Designing a minibinder for an SMI1/KNR4 family protein

The target was an SMI1/KNR4 family protein from Actinomycetes.

Target sequence: MTAIAGRALELLRRADIPLGPGLSAQQLQTTEHRFGITFGPDHAALLRQATPRGPGWVDWLGNPEEVRQRLALPLEGVLFDVRENAFWPDRWGPRPASKPAALQKAREHLARVPVLLPVYGHRFLPAAPAGTGSPVFSVHQTDVIYYGVDLADYIAREFLPPTGPPLTSPTARIDFWSDLAEAGPTTRFW

Starting binder: MSDKERFKEIIRKIRNGTATEEDLEEFREIGEKLGVPQRKVNKLIDFRRGEFFRDLAEKIMRHFLQ

Predicted structure:
């Protein structure tokens, strides 16, 4: 149990979110193997204690095709913007002239970015090796927005009445995704 | 009404489902005047409602309308 996961669980209970049993260690390990993922520490610790239920939540033990569709959303969205909206960050170097070549090069770059795992709706947490205190992102194509400085902050902001200041940039940065979340009018691809 | 105020008004009409095609054309034109990238304006029009619309609209208003 991380402190952030413990706080997130308390907030979920305060928000009256339906909670099923936590995943056993074996269930978590089987899930990670099945989908080729490794949950970050706050995410894993929460799922070991409770499984949030209802529309928008992930049923990790349910239909694997539905889980795979959720898992694919961030990269499919970026590739959509590469294809349809001229998305090409400077760090990728020159954009290839043809669409098929650009998409292939983008896939090569995206294979090396941190993996994002679904939490609720279009909100995502980074997978390992991202550590405790990773931010939560809303992800639609390349329009990426911070939804919490960590998992607990996210749960509070999503499901409980607002009580604090507006969200500012988190201290923990996640390569690529934080660049998109912090992009604005002066960013070439924005 | 200023361009900024009209842009915000059309955002409200899109969110509540009352924006006409004429409103959307004006929205694109005003967005261009305000320097909002057309791809962002088009995403607002395409998604129209929900949390993505709200969050993108708030990000745009923060950058261009404050």
């Amino acid at each position: 149990m991380t402190a952030i996961a413990g706080r997130a669980l308390e907030l979920l209970r305060r928000a009256d979110i339906p909670l099923g049993p936590g995943l056993s260690a074996q269930q978590l390990q089987t899930t990670e193997h099945r989908f080729g993922i490794t949950f970050g520490p706050d995410h894993a610790a929460l799922l070991r204690q409770a499984t949030p239920r209802g529309p928008g939540w992930v049923d990790w033990l349910g239909n694997p095709e539905e889980v795979r569709q959720r898992l694919a959303l961030p990269l499919e969205g970026v590739l959509f913007d590469v294809r349809e909206n001229a998305f090409w960050p400077d760090r990728w170097g020159p954009r290839p002239a043809s669409k098929p070549a650009a998409l292939q090069k983008a896939r090569e770059h995206l294979a090396r970015v941190p993996v994002l795992l679904p939490v609720y709706g279009h909100r995502f947490l980074p997978a390992a090796p991202a550590g405790t205190g990773s931010p939560v992102f809303s992800v639609h194509q390349t329009d990426v927005i911070y939804y919490g400085v960590d998992l607990a902050d996210y749960i509070a902001r999503e499901f409980l009445p607002p009580t604090g200041p507006p969200l500012t940039s988190p201290t923990a940065r996640i390569d690529f995704w934080s660049d998109l979340a912090e992009a604005g009018p002066t960013t070439r691809f924005w | 009404m200023s361009d900024k105020e009209r842009f915000k008004e059309i955002i409200r009409k899109i969110r509540n489902g009352t924006a006409t095609e004429e409103d959307l054309e004006e929205f694109r034109e005003i967005g261009e005047k305000l320097g909002v990238p057309q791809r962002k304006v088009n995403k607002l029009i395409d998604f129209r409602r929900g949390e993505f619309f709200r969050d993108l609209a708030e990000k745009i208003m923060r950058h261009f309308l404050q």

All the structures and binding effects described here were predicted by computation, and none was measured.

Our first trial made the swaps R54→E/I60→K. If tested, this variant was expected to come out behind the running best, at that point the starting binder. R54 had only grazed the target's Y147, and I60 its W190, yet the variant could not be placed reliably on the target. Such light contacts did little to explain the loss, and we kept neither swap.

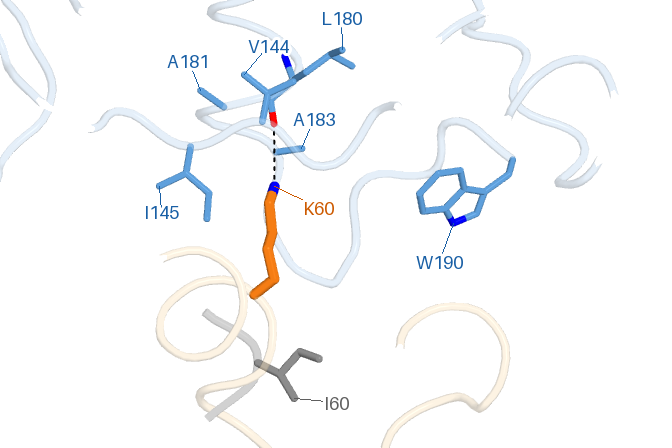
I60→K near the target's V144, I145 and W190, with the old side chain in gray, the new one in orange and target residues in blue. Only one of the repeated predictions is pictured each time, with dashes for its possible hydrogen bonds; the discussion ignores those that don't recur across predictions.

With K43→R/F53→P, in the second trial, engagement with the target was predicted to intensify. In the binder's third helix, R43 kept the lysine's salt bridges to the target's D81 and D143 and its hydrogen bond to Q141, while also leaning against Q141 and D143. In the following loop, F53 had made no lasting contact, whereas P53 rested against the target's H122 and H140. The binder's D55 also traded a hydrogen bond with Y147 for one with H122, and took over from E51 as the salt-bridge partner of the target's R123. Proline's rigid ring may have steadied the loop, though either swap could have helped. The pair became the running best.

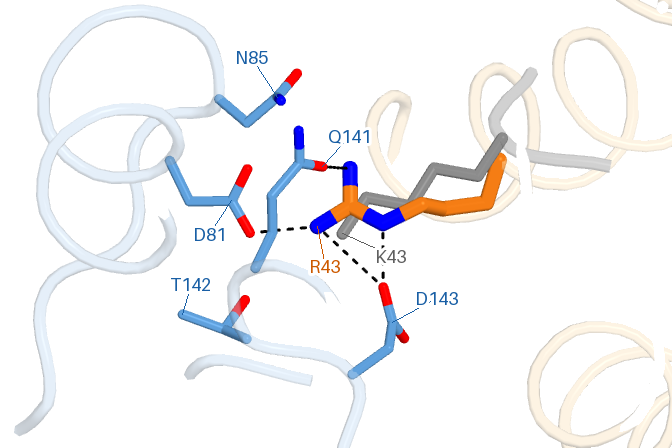
K43→R beside the target's D81, Q141 and D143.

Once K40→R/R43→K was introduced in the third trial, the modelled interaction strengthened greatly. R40 did what K40 had done, pairing with the target's D143 and lying against W190. The restored K43 kept the salt bridges and hydrogen bond of R43, and the binder's L56 picked up a contact with the target's V139. These modest changes hardly accounted for so large a gain, but they showed that arginine was dispensable at 43. We carried both swaps forward, along with P53.

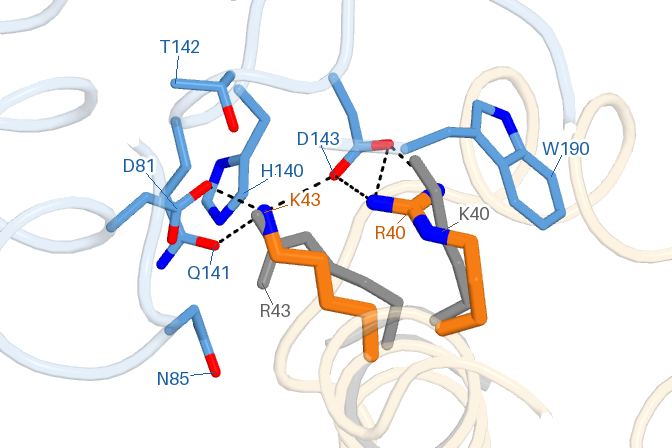
K40→R/R43→K among the target's D81, Q141, D143 and W190.

The fourth trial set F52→M against the running best, and the computed verdict was better. Methionine lay against the target's H140 and D143, just as phenylalanine had in this loop. Nearby, the backbone of the binder's E51 gained a hydrogen bond to H140 and D55 settled against H122, while L56 lost touch with V139. A slimmer, more flexible side chain may have let the loop fit the target's histidines more closely. M52 joined the running best.

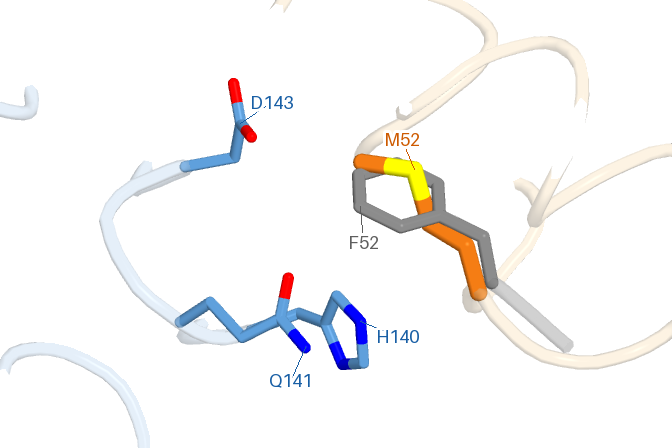
F52→M next to the target's H140 and D143.

Were the binder to take on R39→Y/F64→I, as in the fifth trial, the predicted result would be a large loss of binding. R39, in the third helix, had touched the target's N85 and hydrogen-bonded to the backbone of F189. F64, in the fourth helix, had rested on the target's W190. The variant found no dependable binding position. Losing a long, charged hydrogen-bond donor or an aromatic partner for tryptophan could each have mattered, and both swaps were dropped.

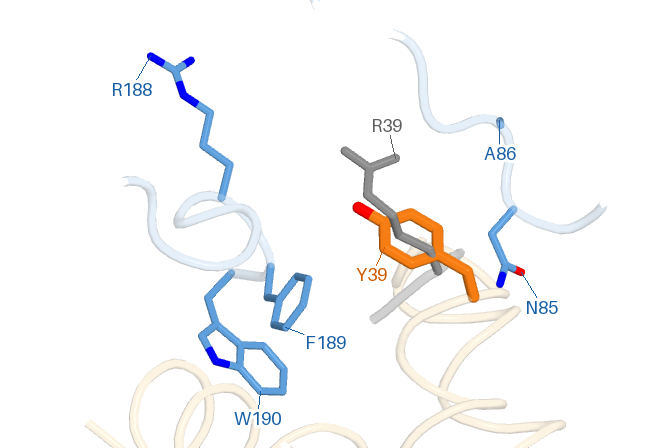
R39→Y near the target's N85, F189 and W190.

The sixth trial was L56→V, which, if tested, was expected to finish far behind the running best. From the fourth helix, L56 had reached across the target's S138, H140, D143, V144 and I145. With valine, no trustworthy complex emerged. Valine is shorter and branches closer to the backbone, so it may have left this patch poorly filled in the binder as it then stood. Leucine stayed.

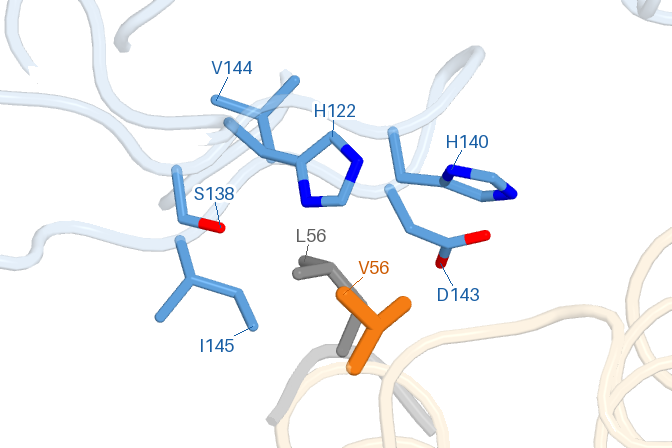
L56→V facing the target's S138, H140, D143, V144 and I145.

In the seventh trial, the I60→N/H63→Y variant's predicted hold on the target faded sharply. N60 formed a hydrogen bond to the target's D143, which isoleucine had only brushed. Y63 kept histidine's contact with P185, gave up W190 and bonded to the backbone of T187. The target's W190 now met the binder's K4, F7 and L34 instead of R40, and the binder lost its hydrogen bonds from R39 to F189 and from N42 to N85. The new bonds apparently did not pay for that rearrangement, and we discarded the pair.

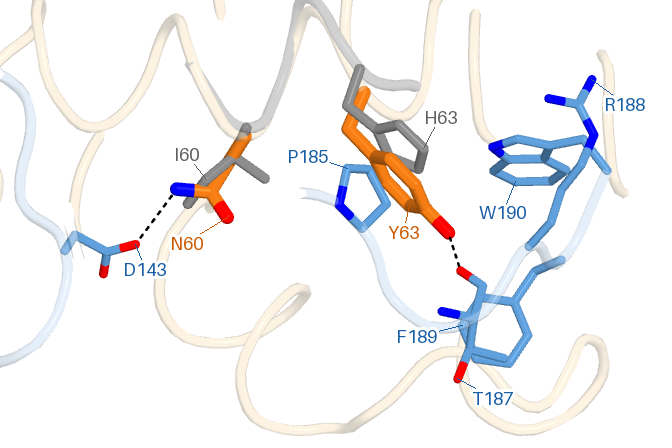
I60→N/H63→Y near the target's D143, P185, T187 and W190.

Once L56→Y/H63→Y went in for the eighth trial, the computed interaction weakened severely. No reliable arrangement replaced the contacts of L56 with the target's S138 to I145 stretch, or of H63 with P185 and W190. A bulky tyrosine may have crowded the space that leucine had occupied, but Y63 had now appeared in two losing pairs and could have shared the blame. Neither was kept.

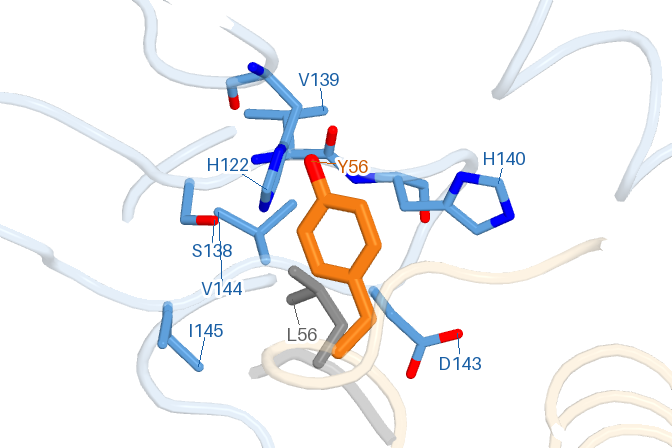
L56→Y, with the variant laid onto the earlier design's pose, beside the target's S138, H140, D143 and I145.

For the ninth trial, R40→M/L56→P, the prediction against the running best read far worse. M40 lacked arginine's salt bridge to the target's D143 and touched P185 instead of W190. P56 retained only D143 and I145 from leucine's broad patch. The binder shifted, bringing K4, F7 and K8 against the target's W190 while breaking the contacts of E51 with H140 and P53 with H122. Proline cannot donate a backbone hydrogen bond and may have distorted the fourth helix, although its effect was not isolated. The running best stood.

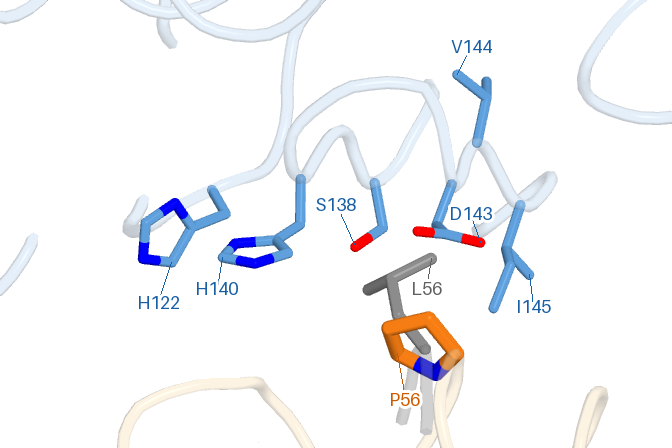
L56→P near the target's H140, D143 and I145.

Had the binder adopted the tenth trial's R39→D/K59→A, the expected result would have been a steep loss of binding. D39 gave up arginine's contacts and put a negative charge near the target's acidic D81. K59, in the fourth helix, had lain along the target's I145 and bonded to the backbone of V144 and A181, whereas the short A59 touched only P185. The binder moved, and its K43 lost the hydrogen bond to Q141. Charge repulsion and lost backbone bonds were both plausible causes, and we retained neither swap.

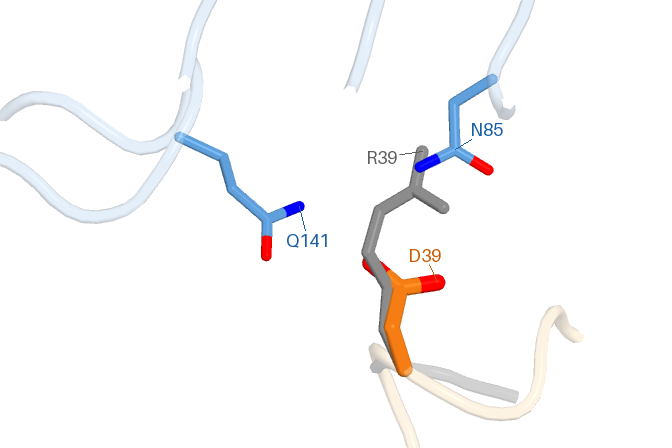
R39→D near the target's N85 and Q141, with the old binder laid onto the new pose.

The eleventh trial combined R40→D/L56→V, and if tested it was expected to come out ahead of the running best. D40 exchanged arginine's contacts with the target's D143 and W190 for a hydrogen bond to T186. V56 covered less than leucine had, touching only S138 and D143. The binder's K4, F7 and K8 gathered around W190, while R39 left F189 and now formed salt bridges with the target's D81 and D143.

Remember that L56→V alone had fared very badly. The only difference here was D40, so aspartate rescued the valine variant, perhaps by freeing D143 for R39 and favoring a fit that suited a smaller residue at 56. The new W190 contacts were evidently not enough by themselves, since losing variants had made them too. Both swaps entered the running best.

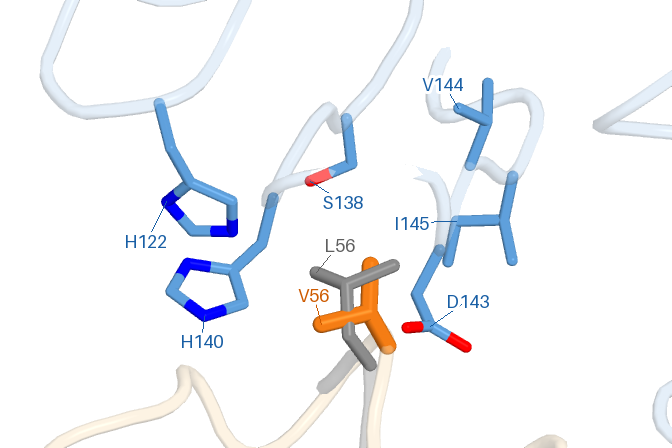
L56→V alongside the target's S138, H140 and D143.

With D40→E/I60→N, in the twelfth trial, modelled engagement fell away drastically, leaving no credible complex. D40 had bonded to the target's T186, and I60 had only skimmed D143. Glutamate preserved the charge but may have been too long for that bond, while asparagine again put a polar group in place of a hydrophobic one. We could not separate the two effects, and dropped both swaps.

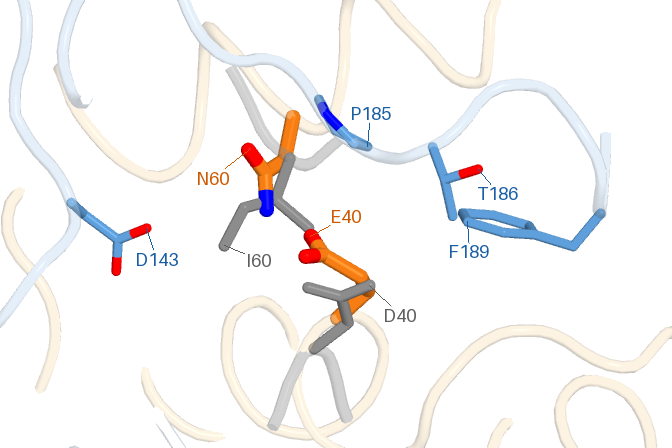
D40→E/I60→N near the target's D143, P185 and T186.

Once the thirteenth trial introduced R39→P/P53→E, the predicted interaction became much weaker, with no well-defined binding position. Beyond its salt bridges, R39 had touched the target's N85 and hydrogen-bonded to T142, and proline could supply neither the charge nor the donor. E53, meanwhile, removed the ring that had nestled against the target's H122 and H140. Either loss might have sufficed, and the running best was unchanged.

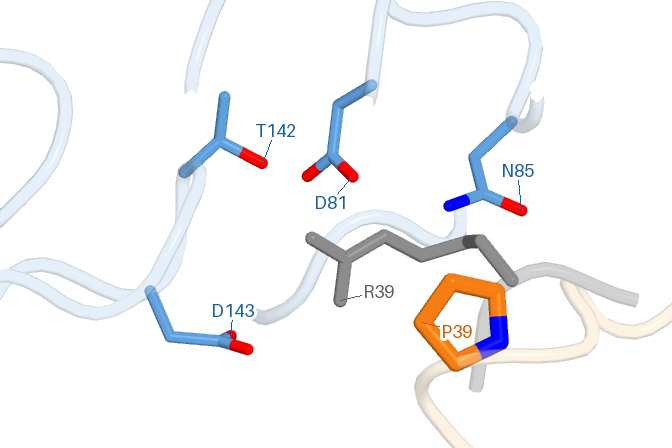
R39→P beside the target's D81, N85, T142 and D143.

The fourteenth trial compared I60→V with the running best, and the calculation returned far worse. Isoleucine had scarcely met the target's D143, yet trimming a single carbon left the binder without a convincing placement. The target contacts did not explain this. Because the variants with lysine or asparagine here had also lost, one inference was that I60 supported the binder's own fold. We kept isoleucine.

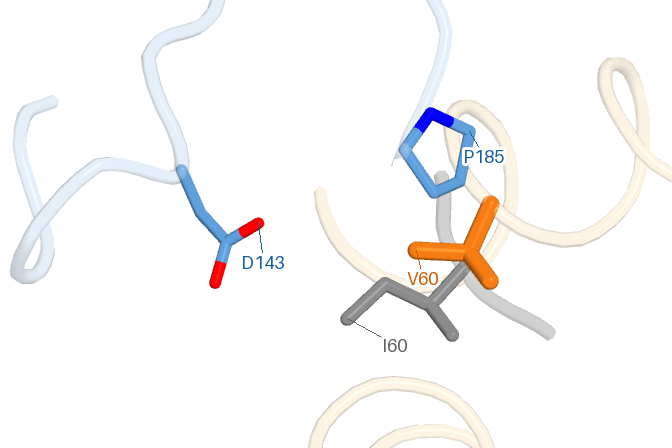
I60→V near the target's D143 and P185.

Were the binder given Q38→D/Q66→K, the fifteenth trial's swaps, essentially no change in binding would be expected. Position 38, in the third helix, and position 66, at the end of the chain, made no persistent target contact before or after. That probably explained why new charges were tolerated there. The pair was not carried forward.

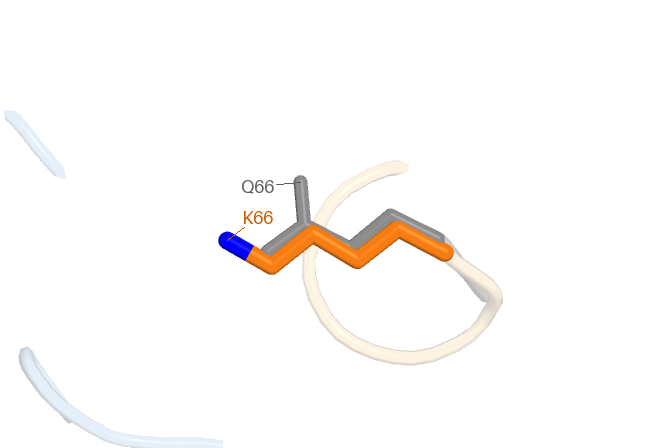
Q66→K, with no target residue close enough to be drawn.

If tested, the sixteenth trial's P53→I/H63→V was expected to trail the running best by a wide margin. P53 had sat against the target's H122 and H140, and H63 against P185, but the variant could not be positioned with any certainty. Isoleucine lacks proline's backbone constraint, and valine has less surface than histidine to lay against a ring. Either might have been costly, and both were set aside.

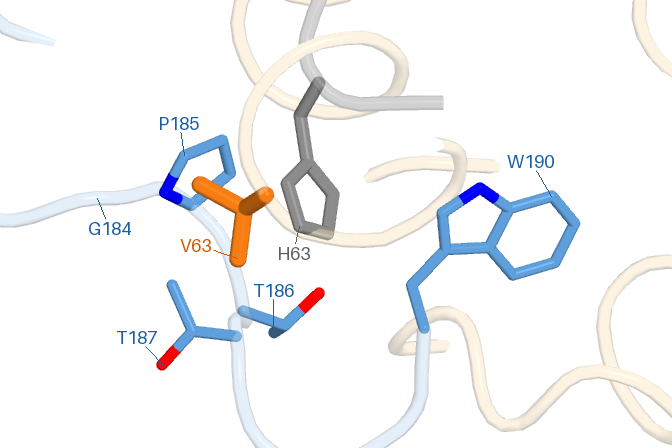
H63→V, with the variant laid onto the earlier design's pose, near the target's P185, T186 and W190.

In the seventeenth trial, the F7→L/P37→S variant's predicted engagement remained about steady. L7, in the first helix, lost phenylalanine's contact with the target's W190. In the loop before the third helix, S37 replaced proline's contact with T186 by hydrogen bonding to T187, as the binder's D40 now did too. However, R39 lost its salt bridge to the target's D81, and K59 its bond to the backbone of A183. Gains and losses seemed to cancel, so we stayed with the running best.

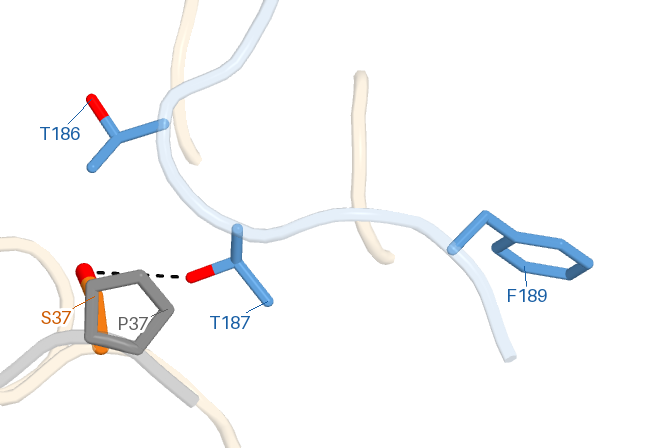
P37→S beside the target's T186, T187 and F189.

Once R39→D/K43→F was introduced in the eighteenth trial, the modelled interaction weakened dramatically and no reliable complex remained. Both original residues had formed salt bridges with the target's D81 and D143, with R39 also bonding to T142 and K43 to Q141. An acid and a nonpolar ring probably suited this negatively charged patch poorly, and we kept neither.

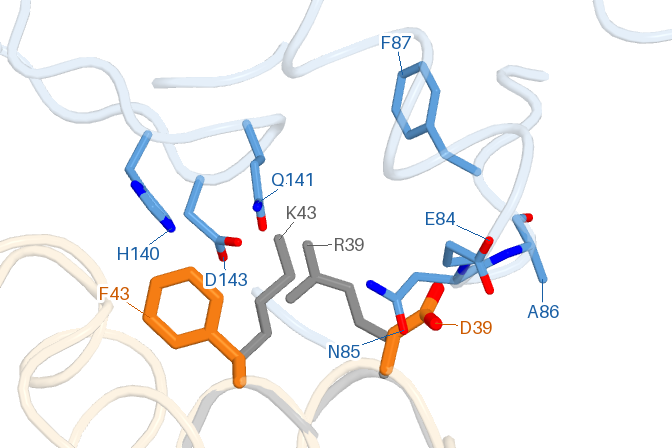
R39→D/K43→F, with the variant laid onto the earlier design's pose, near the target's N85, Q141 and D143.

The best design overall was therefore the one from the eleventh trial, carrying K40→D/F52→M/F53→P/L56→V relative to the start. It was predicted to bind far better than the starting binder, with a confidently modelled interface.

Final binder: MSDKERFKEIIRKIRNGTATEEDLEEFREIGEKLGVPQRDVNKLIDFRRGEMPRDVAEKIMRHFLQ

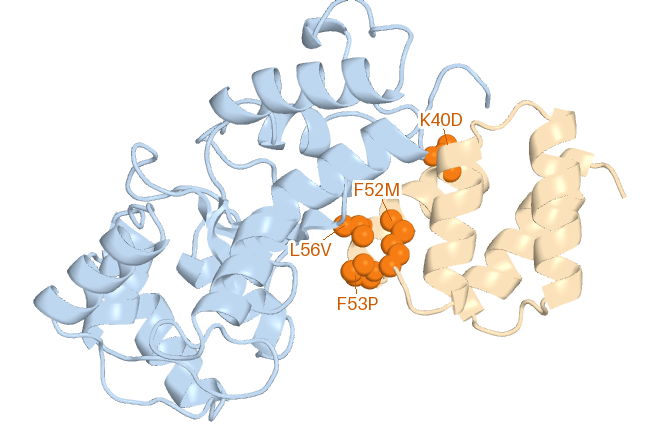
The whole final complex, with the target in pale blue, the binder in pale orange and side chains that differ from the start as orange spheres.

So what did this target want? The predictions favored long, positive side chains at binder positions 39 and 43, facing the target's D81 and D143. They favored flexible M52 and compact, rigid P53 at the target's H140 and H122, with acidic D55 pairing with R123. Farther along, K59 reached the target's backbone at A181 and A183, H63 met P185, and F64 joined the binder's K4, F7, K8, L34 and V36 around W190, though most of these were never varied alone.

Positions 40 and 56 were best chosen together: the predictions favored a short acid bonding to the target's T186 with a small hydrophobic valine, but preferred leucine at 56 when 40 was arginine. They argued against shortening I60, however slight its target contact. With the caution that these came from paired swaps, they also disfavored a polar residue at 60, tyrosine or proline at 56, replacing P53 or H63, and removing the positive charge at 39, 43 or 59.